Researcher: How does an antibody grip a helical surface where aromatic rings and a glycine lie among charged side chains and polar loops? The target is a bacterial four helix bundle protein.

Its sequence: MAKINSFEEINAWKESRDFNKAIYELTNRGDFEKDFDLKRQIRRASVSISSNIAEGFERNTNREFIHFLYVSKASAGEVRSQLYLALDLGYLEKEEFIILKEKIENISKMLSGFIKYLDN

The starting antibody Fv: VH: EVQLVQSGAEVKKPGSSVKVSCKASGGTFRKLIISWVRQAPGQGLEWMGVIVPKYDQPNYAQKFQGRVTITADESTSTAYMELSSLRSEDTAVYYCARLLGRSQGLDSWGQGTLVTVSS VL: NFMLTQPHSVSESPGKTVTISCTRSSGDIGSDSVQWYQQRPGSAPTTVIYENTKRPSGVPDRFSGSIDSSSNSASLTISGLKTEDEADYYCQSADVRLMVGVFGGGTKLTVL

Structure prediction before any mutation:
Amino acid sequence: MAKINSFEEINAWKESRDFNKAIYELTNRGDFEKDFDLKRQIRRASVSISSNIAEGFERNTNREFIHFLYVSKASAGEVRSQLYLALDLGYLEKEEFIILKEKIENISKMLSGFIKYLDN
Amino acid sequence: EVQLVQSGAEVKKPGSSVKVSCKASGGTFRKLIISWVRQAPGQGLEWMGVIVPKYDQPNYAQKFQGRVTITADESTSTAYMELSSLRSEDTAVYYCARLLGRSQGLDSWGQGTLVTVSS
Amino acid sequence: NFMLTQPHSVSESPGKTVTISCTRSSGDIGSDSVQWYQQRPGSAPTTVIYENTKRPSGVPDRFSGSIDSSSNSASLTISGLKTEDEADYYCQSADVRLMVGVFGGGTKLTVL
């Protein structure tokens, strides 16, 4: 059977999917769960990463795909900023913050490398 | 003109690993995209993976996922391909080549590195 | 990913014309650029066609590339065939959105 090309095969999408689960688990714990405003914002930004990869993939041109990959990258930056706030408010421990920050930074690098590949 | 020079031939035992180097000259390494291709004796060309060195972001063919690691060192303008858990079927000439993003074609091929896996 | 299928071998006499096909299994052949490489024994491949139809400097104009949407294939045509054209020929494209390169299986050209 010939392979079916789909956004589910994109490494950045796979990593962002796993990251979304981590953010939902984090925001359902302790005092973070009670901060409805930050919880909602960081979940939206996190989901936006994977959603924009998928939407860009379904567009007709690589130029449109690149646009949506930049939106995903911007959303990754937003999540990273919000993780610092969550750390400052005591919603997560320093060790967990380092792990999540490294994960989101790697997703951003994946998006940048992918954009470079498409737009070289 | 970009030139790619690879490390010398290697003889390896099954189960071990090999790391082939690919040194670039004649261009700006950060702007290159490097792909790795192998060719078993009497067989065709087989794409293994690619790296965007500026962002240290590789991507691998499904067949090699979990066994191949492609890296780049900007300070030495060198890309590396490491293949682990070697089998006799991994005996091949390994090439690096510059990938042109617009066409996704390969130019400036390295000279090739023969890796022989035998007991 | 899609596959690229080439004939295993072709042969033709000097001075004649040969065409090597490269058929794409899924998605449109025109979606991603097609390259053609020549490889002589013991040597690294060299590009003879890139971006479907373009020749690098130094490649004779008797080498030409084409795309046929109806058969979903690319073709390398070599006219005025010479004995030095005897080599293996590979088509190559990429699944750009998955960052995966794709080679055809290769075609051995024999010049009799």

Modeller: It has to cover the nonpolar surface while giving the polar groups partners or leaving them in water. Every structure and binding outcome here is predicted, and none is measured. H: and L: mark the antibody's heavy and light chains, residues without a prefix belong to the target, and numbering is sequential along each chain.

At the start, the heavy-chain loops lie along the target from Asn106 to Asn120. The third light-chain loop, CDR-L3, spans Tyr117, the region around Phe57 and the target's N-terminal end. I call the best design so far the template.

Researcher: What does H:V52Q do?

Modeller: The modelled interaction gets much weaker. H:Val52, in CDR-H2, rests against Gly113 and Lys116, whereas the glutamine variant has no reliable placement. Glycine lets a partner come close to the helix, probably leaving little room for a longer, polar side chain.

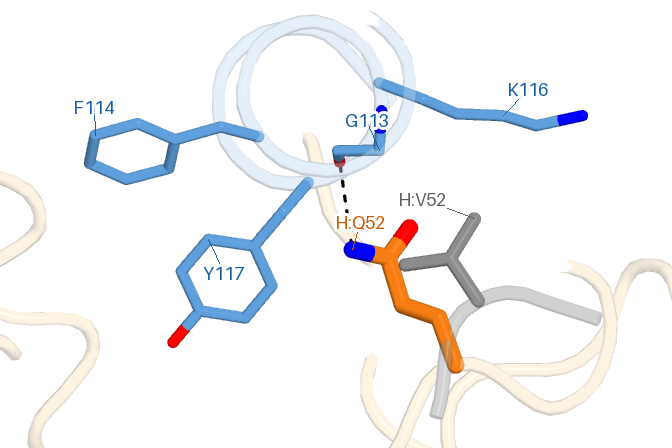
H:V52Q near target Gly113 and Lys116, with the old side chain gray, the new one orange and target residues blue. In every panel, a dashed line is a polar contact in that particular model; some don't hold up in repeat predictions, and the text doesn't count them.

Researcher: And H:L99E together with L:M99V?

Modeller: That variant underperforms badly in silico. Both original residues touch Tyr117, and L:Met99 also meets Phe114; afterwards the docking is uncertain. Burying a charge or shortening the methionine could each spoil this aromatic patch, but their effects cannot be separated.

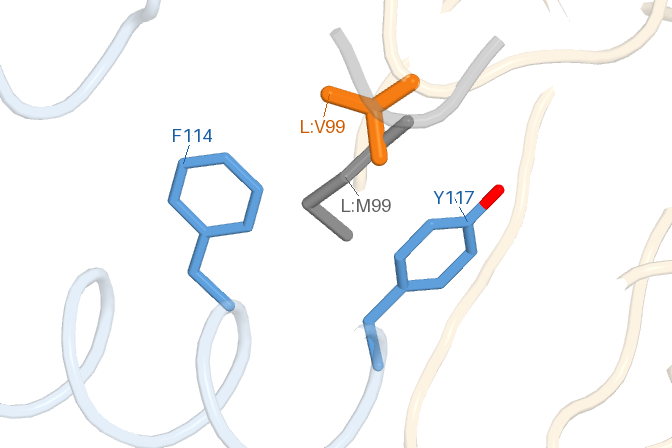
L:M99V by target Phe114 and Tyr117, with the variant overlaid on the earlier design's pose.

Researcher: What about H:L99I?

Modeller: It is expected to be a much stronger binder and becomes the template. Isoleucine, in CDR-H3, keeps leucine's contact with Tyr117 and adds a backbone hydrogen bond to Asn120. H:Ile33 now reaches Tyr117 and L:Leu98 reaches Phe57, although H:Tyr55 loses Lys116. Branching nearer the backbone may settle the loop while preserving its hydrophobic character.

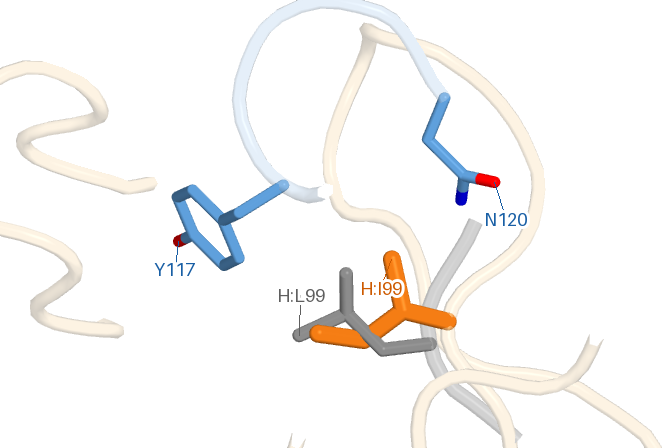
H:L99I with target Tyr117 and Asn120.

Researcher: How does H:V52Q fare on this template?

Modeller: Again it falls far behind in silico. Valine's fit against Gly113 and Lys116 gives way to an unresolved complex, so the CDR-H3 replacement does not appear to make glutamine tolerable here.

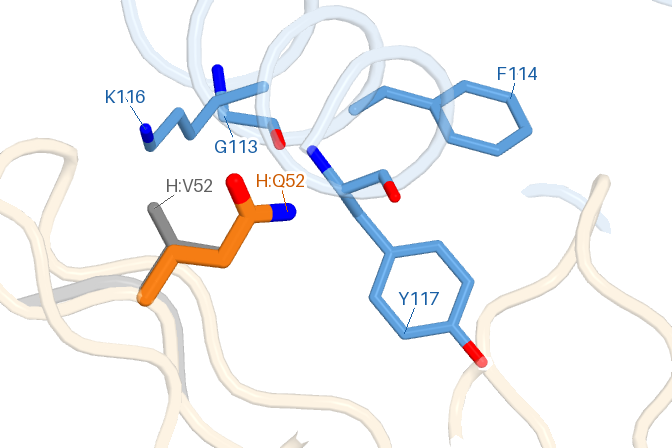
H:V52Q superimposed on the earlier design's pose, near target Gly113 and Lys116.

Researcher: What happens with L:L98G plus L:V100A?

Modeller: A much weaker binder is expected. L:Leu98 lies against Asn5, Glu9 and Phe57, while L:Val100 only grazes Tyr117. With both trimmed, no dependable pose emerges. Losing leucine's packing seems the likelier cause, though glycine's flexibility or the alanine could contribute.

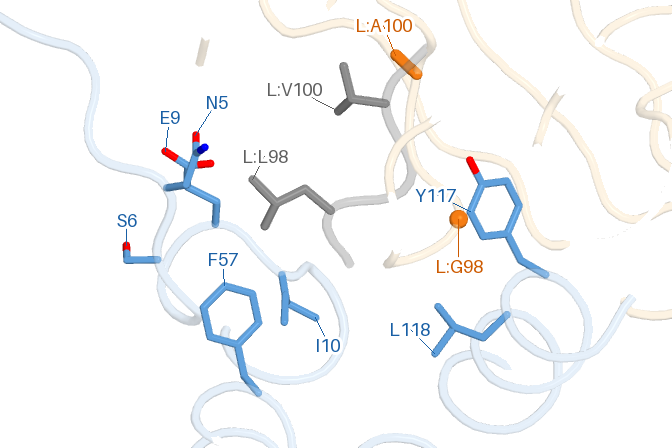
L:L98G and L:V100A on the earlier design's pose, with target Asn5, Glu9, Phe57 and Tyr117.

Researcher: And L:G101S?

Modeller: This outperforms the template in silico and is carried forward. Neither glycine nor serine keeps a steady hold on the target, so contacts do not explain the gain. Serine might restrict the motion of CDR-L3.

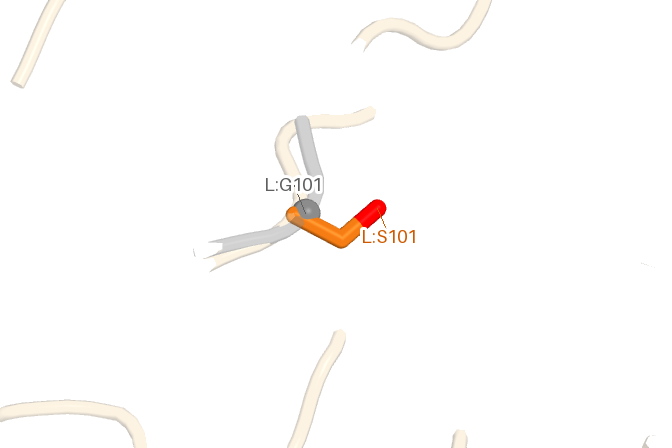
L:G101S, with no target residue close enough to draw.

Researcher: What follows from H:R102L?

Modeller: The modelled interaction weakens sharply. In the template, H:Arg102 forms a salt bridge with Asp119 and a backbone-to-backbone hydrogen bond with Asn120, despite sitting near the like-charged Arg63. With leucine the binding mode is uncertain, suggesting that the charge pairing matters more than any relief from repulsion.

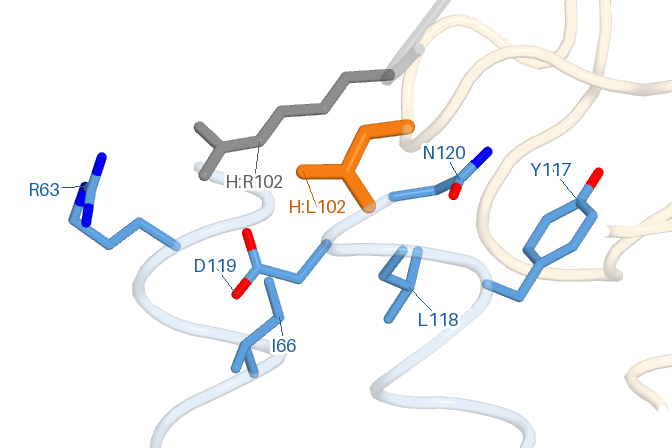
H:R102L overlaid on the earlier design's pose, beside target Arg63, Asp119 and Asn120.

Researcher: How about L:D32N?

Modeller: Predicted binding is about the same, and the template stays. This CDR-L1 position has no lasting target contact as either acid or amide, which fits its indifference to the lost charge.

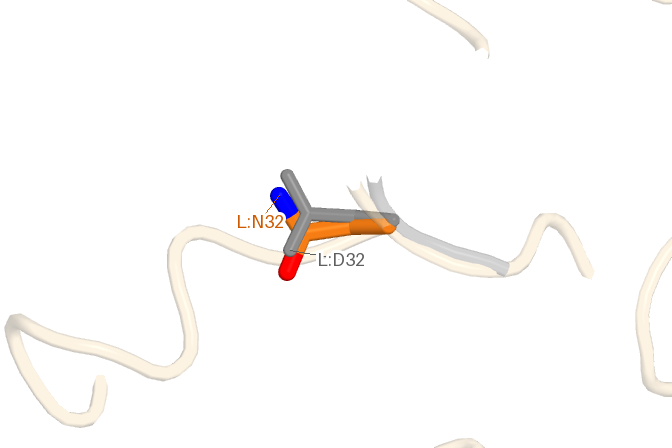
L:D32N, with no target residue within drawing range.

Researcher: What about combining H:R102S and L:R97P?

Modeller: The pair underperforms by a wide margin in silico. L:Arg97 normally hydrogen-bonds to Asn62 and the backbone of Phe57, Arg59 and Thr61, while leaning on Phe57 and Phe65. Proline lacks those donors, and serine cannot reproduce H:Arg102's salt bridge to Asp119. Either loss could explain why the variant finds no convincing pose.

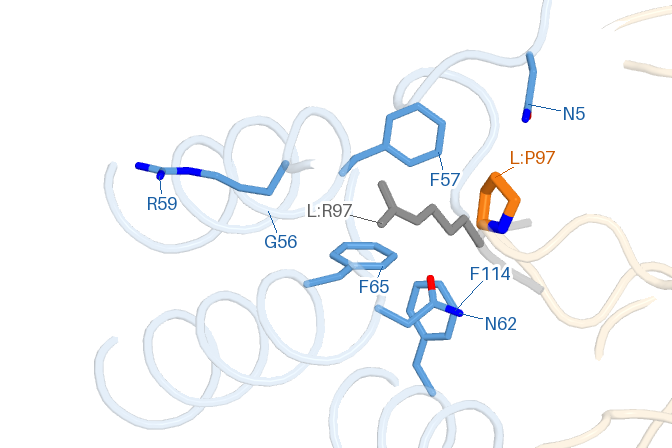
L:R97P on the earlier design's pose, among target Phe57, Arg59, Asn62 and Phe65.

Researcher: And H:P53I with H:K54E?

Modeller: The modelled interaction gets stronger, so both join the template. Neither original residue holds a steady target contact, nor does H:Ile53, but H:Glu54 forms a salt bridge with Lys116. H:Tyr55 also regains Lys116, and H:Gln57 meets Gly113. Reversing the charge near a target lysine plausibly helps, although removing proline may also reshape the loop.

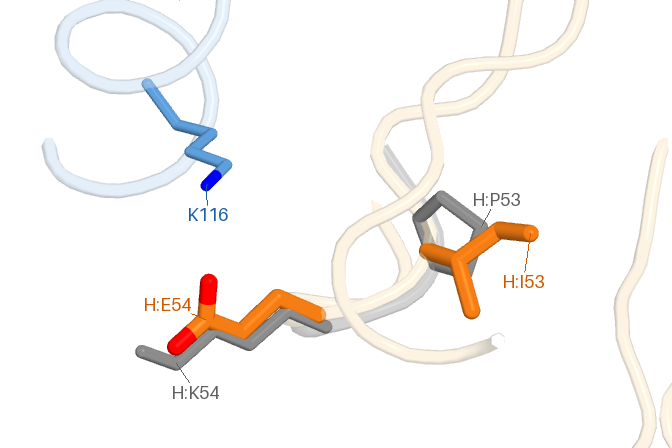
H:K54E and H:P53I with target Lys116.

Researcher: What does H:V52Y give?

Modeller: A far weaker binder, by prediction. Where valine fits against Gly113 and Lys116, tyrosine yields no trustworthy arrangement. Together with glutamine's result, this suggests a space too tight for larger side chains.

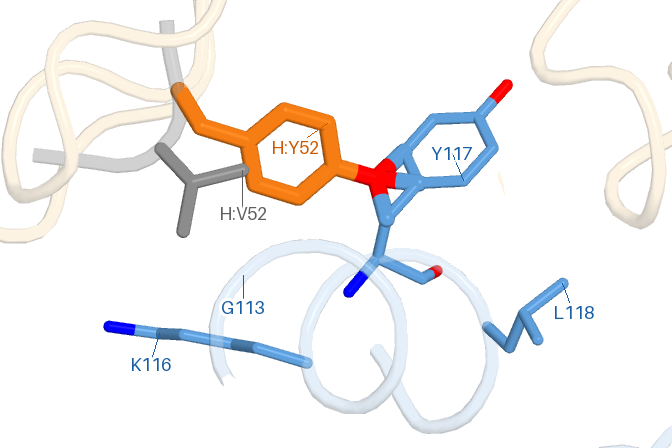
H:V52Y near target Gly113, Lys116 and Tyr117.

Researcher: How do H:N59P and L:M99Q fare together?

Modeller: They underperform heavily in silico. Proline loses H:Asn59's hydrogen bond to Asn11. Glutamine still touches Phe114 and Tyr117, but brings a polar amide to rings that methionine covered. The H:Ile33 contact with Tyr117 and the H:Glu54 salt bridge also disappear, so the disturbance seems to spread, whichever replacement causes it.

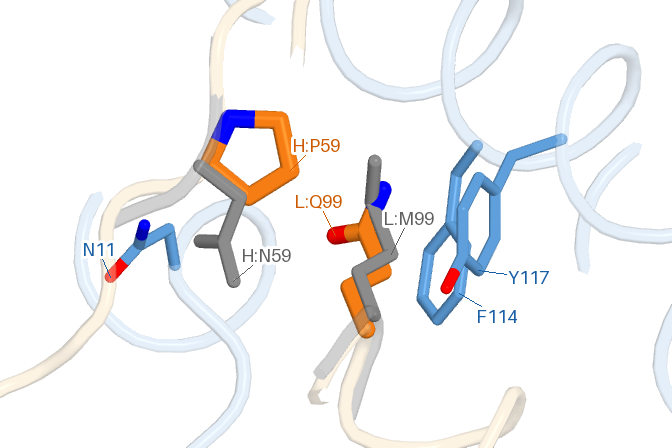
L:M99Q and H:N59P with target Asn11, Phe114 and Tyr117.

Researcher: And H:R102K?

Modeller: It runs about level with the template in silico, and arginine stays. Lysine keeps the salt bridge to Asp119 without the backbone bond to Asn120. Set beside leucine's result, that points to positive charge as the important feature.

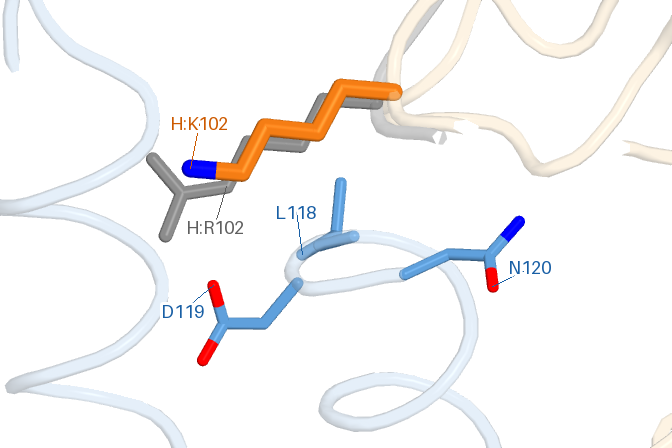
H:R102K beside target Asp119 and Asn120.

Researcher: What about H:Y55F plus L:L98F?

Modeller: The modelled interaction is essentially unchanged, and neither is kept. H:Phe55 covers Ser112, Gly113 and Lys116 as tyrosine does, so the hydroxyl looks dispensable. L:Phe98 retains leucine's partners and adds Ser6, while H:Asn59 loses its bond to Asn11. Small gains and losses may cancel.

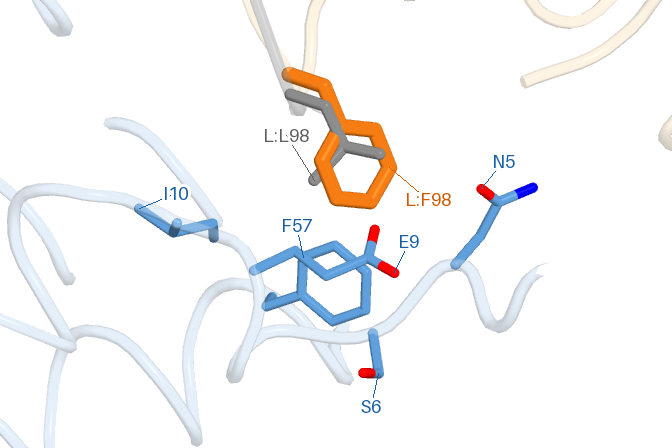
L:L98F among target Asn5, Ser6, Glu9 and Phe57.

Researcher: What comes of L:V96W with L:R97F?

Modeller: This variant is expected to be a weaker binder. Valine touches Tyr117 and Leu118; tryptophan keeps Leu118 but trades Tyr117 for Thr61, Asn62 and Phe65. Phenylalanine lies against Phe57, Asn60 and Phe65 without arginine's hydrogen bonds. The new packing apparently cannot make up for the losses, even with H:Ile99 recovering a backbone bond to Asn120 that the current template lacks.

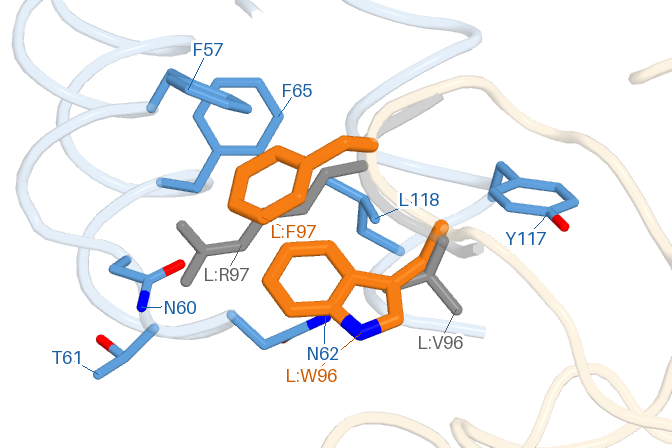
L:R97F and L:V96W with target Phe57, Asn62, Phe65 and Leu118.

Researcher: And L:D95N?

Modeller: In silico it makes little difference, so the template stands. Aspartate only brushes Asn5, and asparagine brushes Ile4 and Asn5. Such a marginal contact seems not to need a charge.

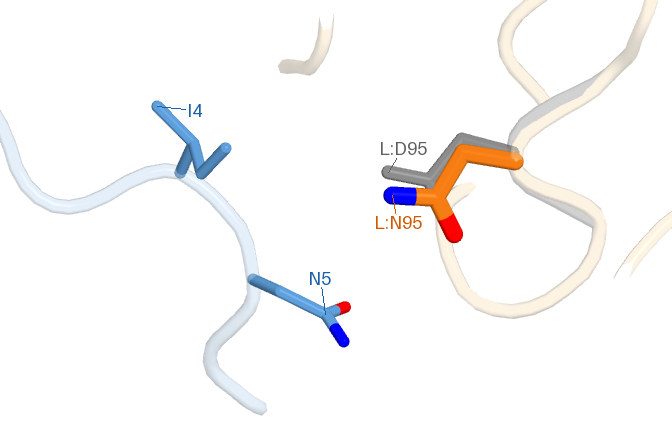
L:D95N near target Ile4 and Asn5.

Researcher: How does H:K31I with H:V52D turn out?

Modeller: The modelled interaction becomes far weaker. Replacing H:Lys31 removes a positive charge near Lys116, but the variant cannot be placed with confidence. Aspartate might seem a partner for Lys116, yet in valine's seat against Gly113 it would probably have to shed water at high cost. That fits the other polar replacements of H:Val52, though H:K31I may share the blame.

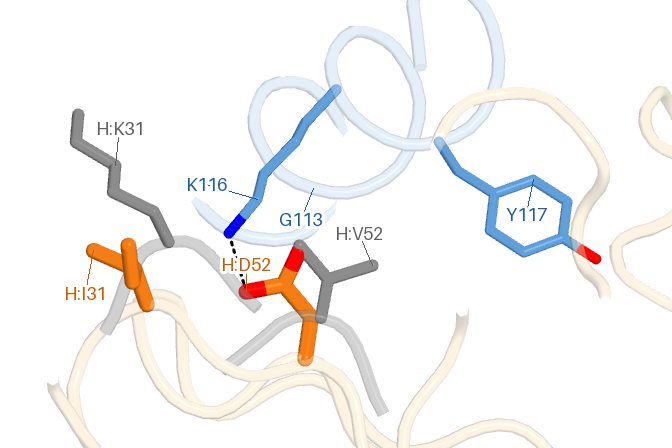
H:V52D and H:K31I with target Gly113, Lys116 and Tyr117.

Researcher: Which design ranks highest overall?

Modeller: The one carrying H:P53I, H:K54E, H:L99I and L:G101S. It is expected to be a much stronger binder than the start, and its interface is predicted with confidence.

Its sequence: VH: EVQLVQSGAEVKKPGSSVKVSCKASGGTFRKLIISWVRQAPGQGLEWMGVIVIEYDQPNYAQKFQGRVTITADESTSTAYMELSSLRSEDTAVYYCARILGRSQGLDSWGQGTLVTVSS VL: NFMLTQPHSVSESPGKTVTISCTRSSGDIGSDSVQWYQQRPGSAPTTVIYENTKRPSGVPDRFSGSIDSSSNSASLTISGLKTEDEADYYCQSADVRLMVSVFGGGTKLTVL

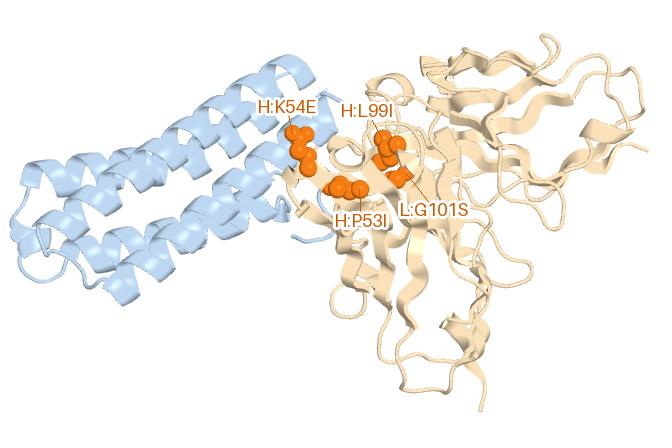
The whole final complex, with the target pale blue, the binder pale orange and side chains that differ from the start as orange spheres.

Researcher: So what does this target want from a binder?

Modeller: The predictions favor a closely fitted hydrophobic center: compact H:Val52 against Gly113, with H:Ile33, L:Val96 and L:Met99 around Tyr117. In CDR-H3, H:Ile99 is strongly preferred to leucine, perhaps through loop shape, since its direct contacts do not persist in the best design. An aromatic ring at H:55 and a sizeable hydrophobic side chain at L:98 fit the flanks, and serine beats glycine at L:101 without steady target contact.

Around that center, they favor matched polar groups: arginine or lysine at H:102 for Asp119, L:Arg97 for the backbone from Phe57 to Thr61, and H:Glu54 for Lys116, seen only alongside H:Ile53. They argue against bulky or polar residues at H:52 and against losing the charge at H:102. Less directly, the paired replacements warn against putting polar side chains at H:99 or L:99, stripping L:98 to glycine, or exchanging the hydrogen bonds of H:Asn59 and L:Arg97 for side chains that cannot make them.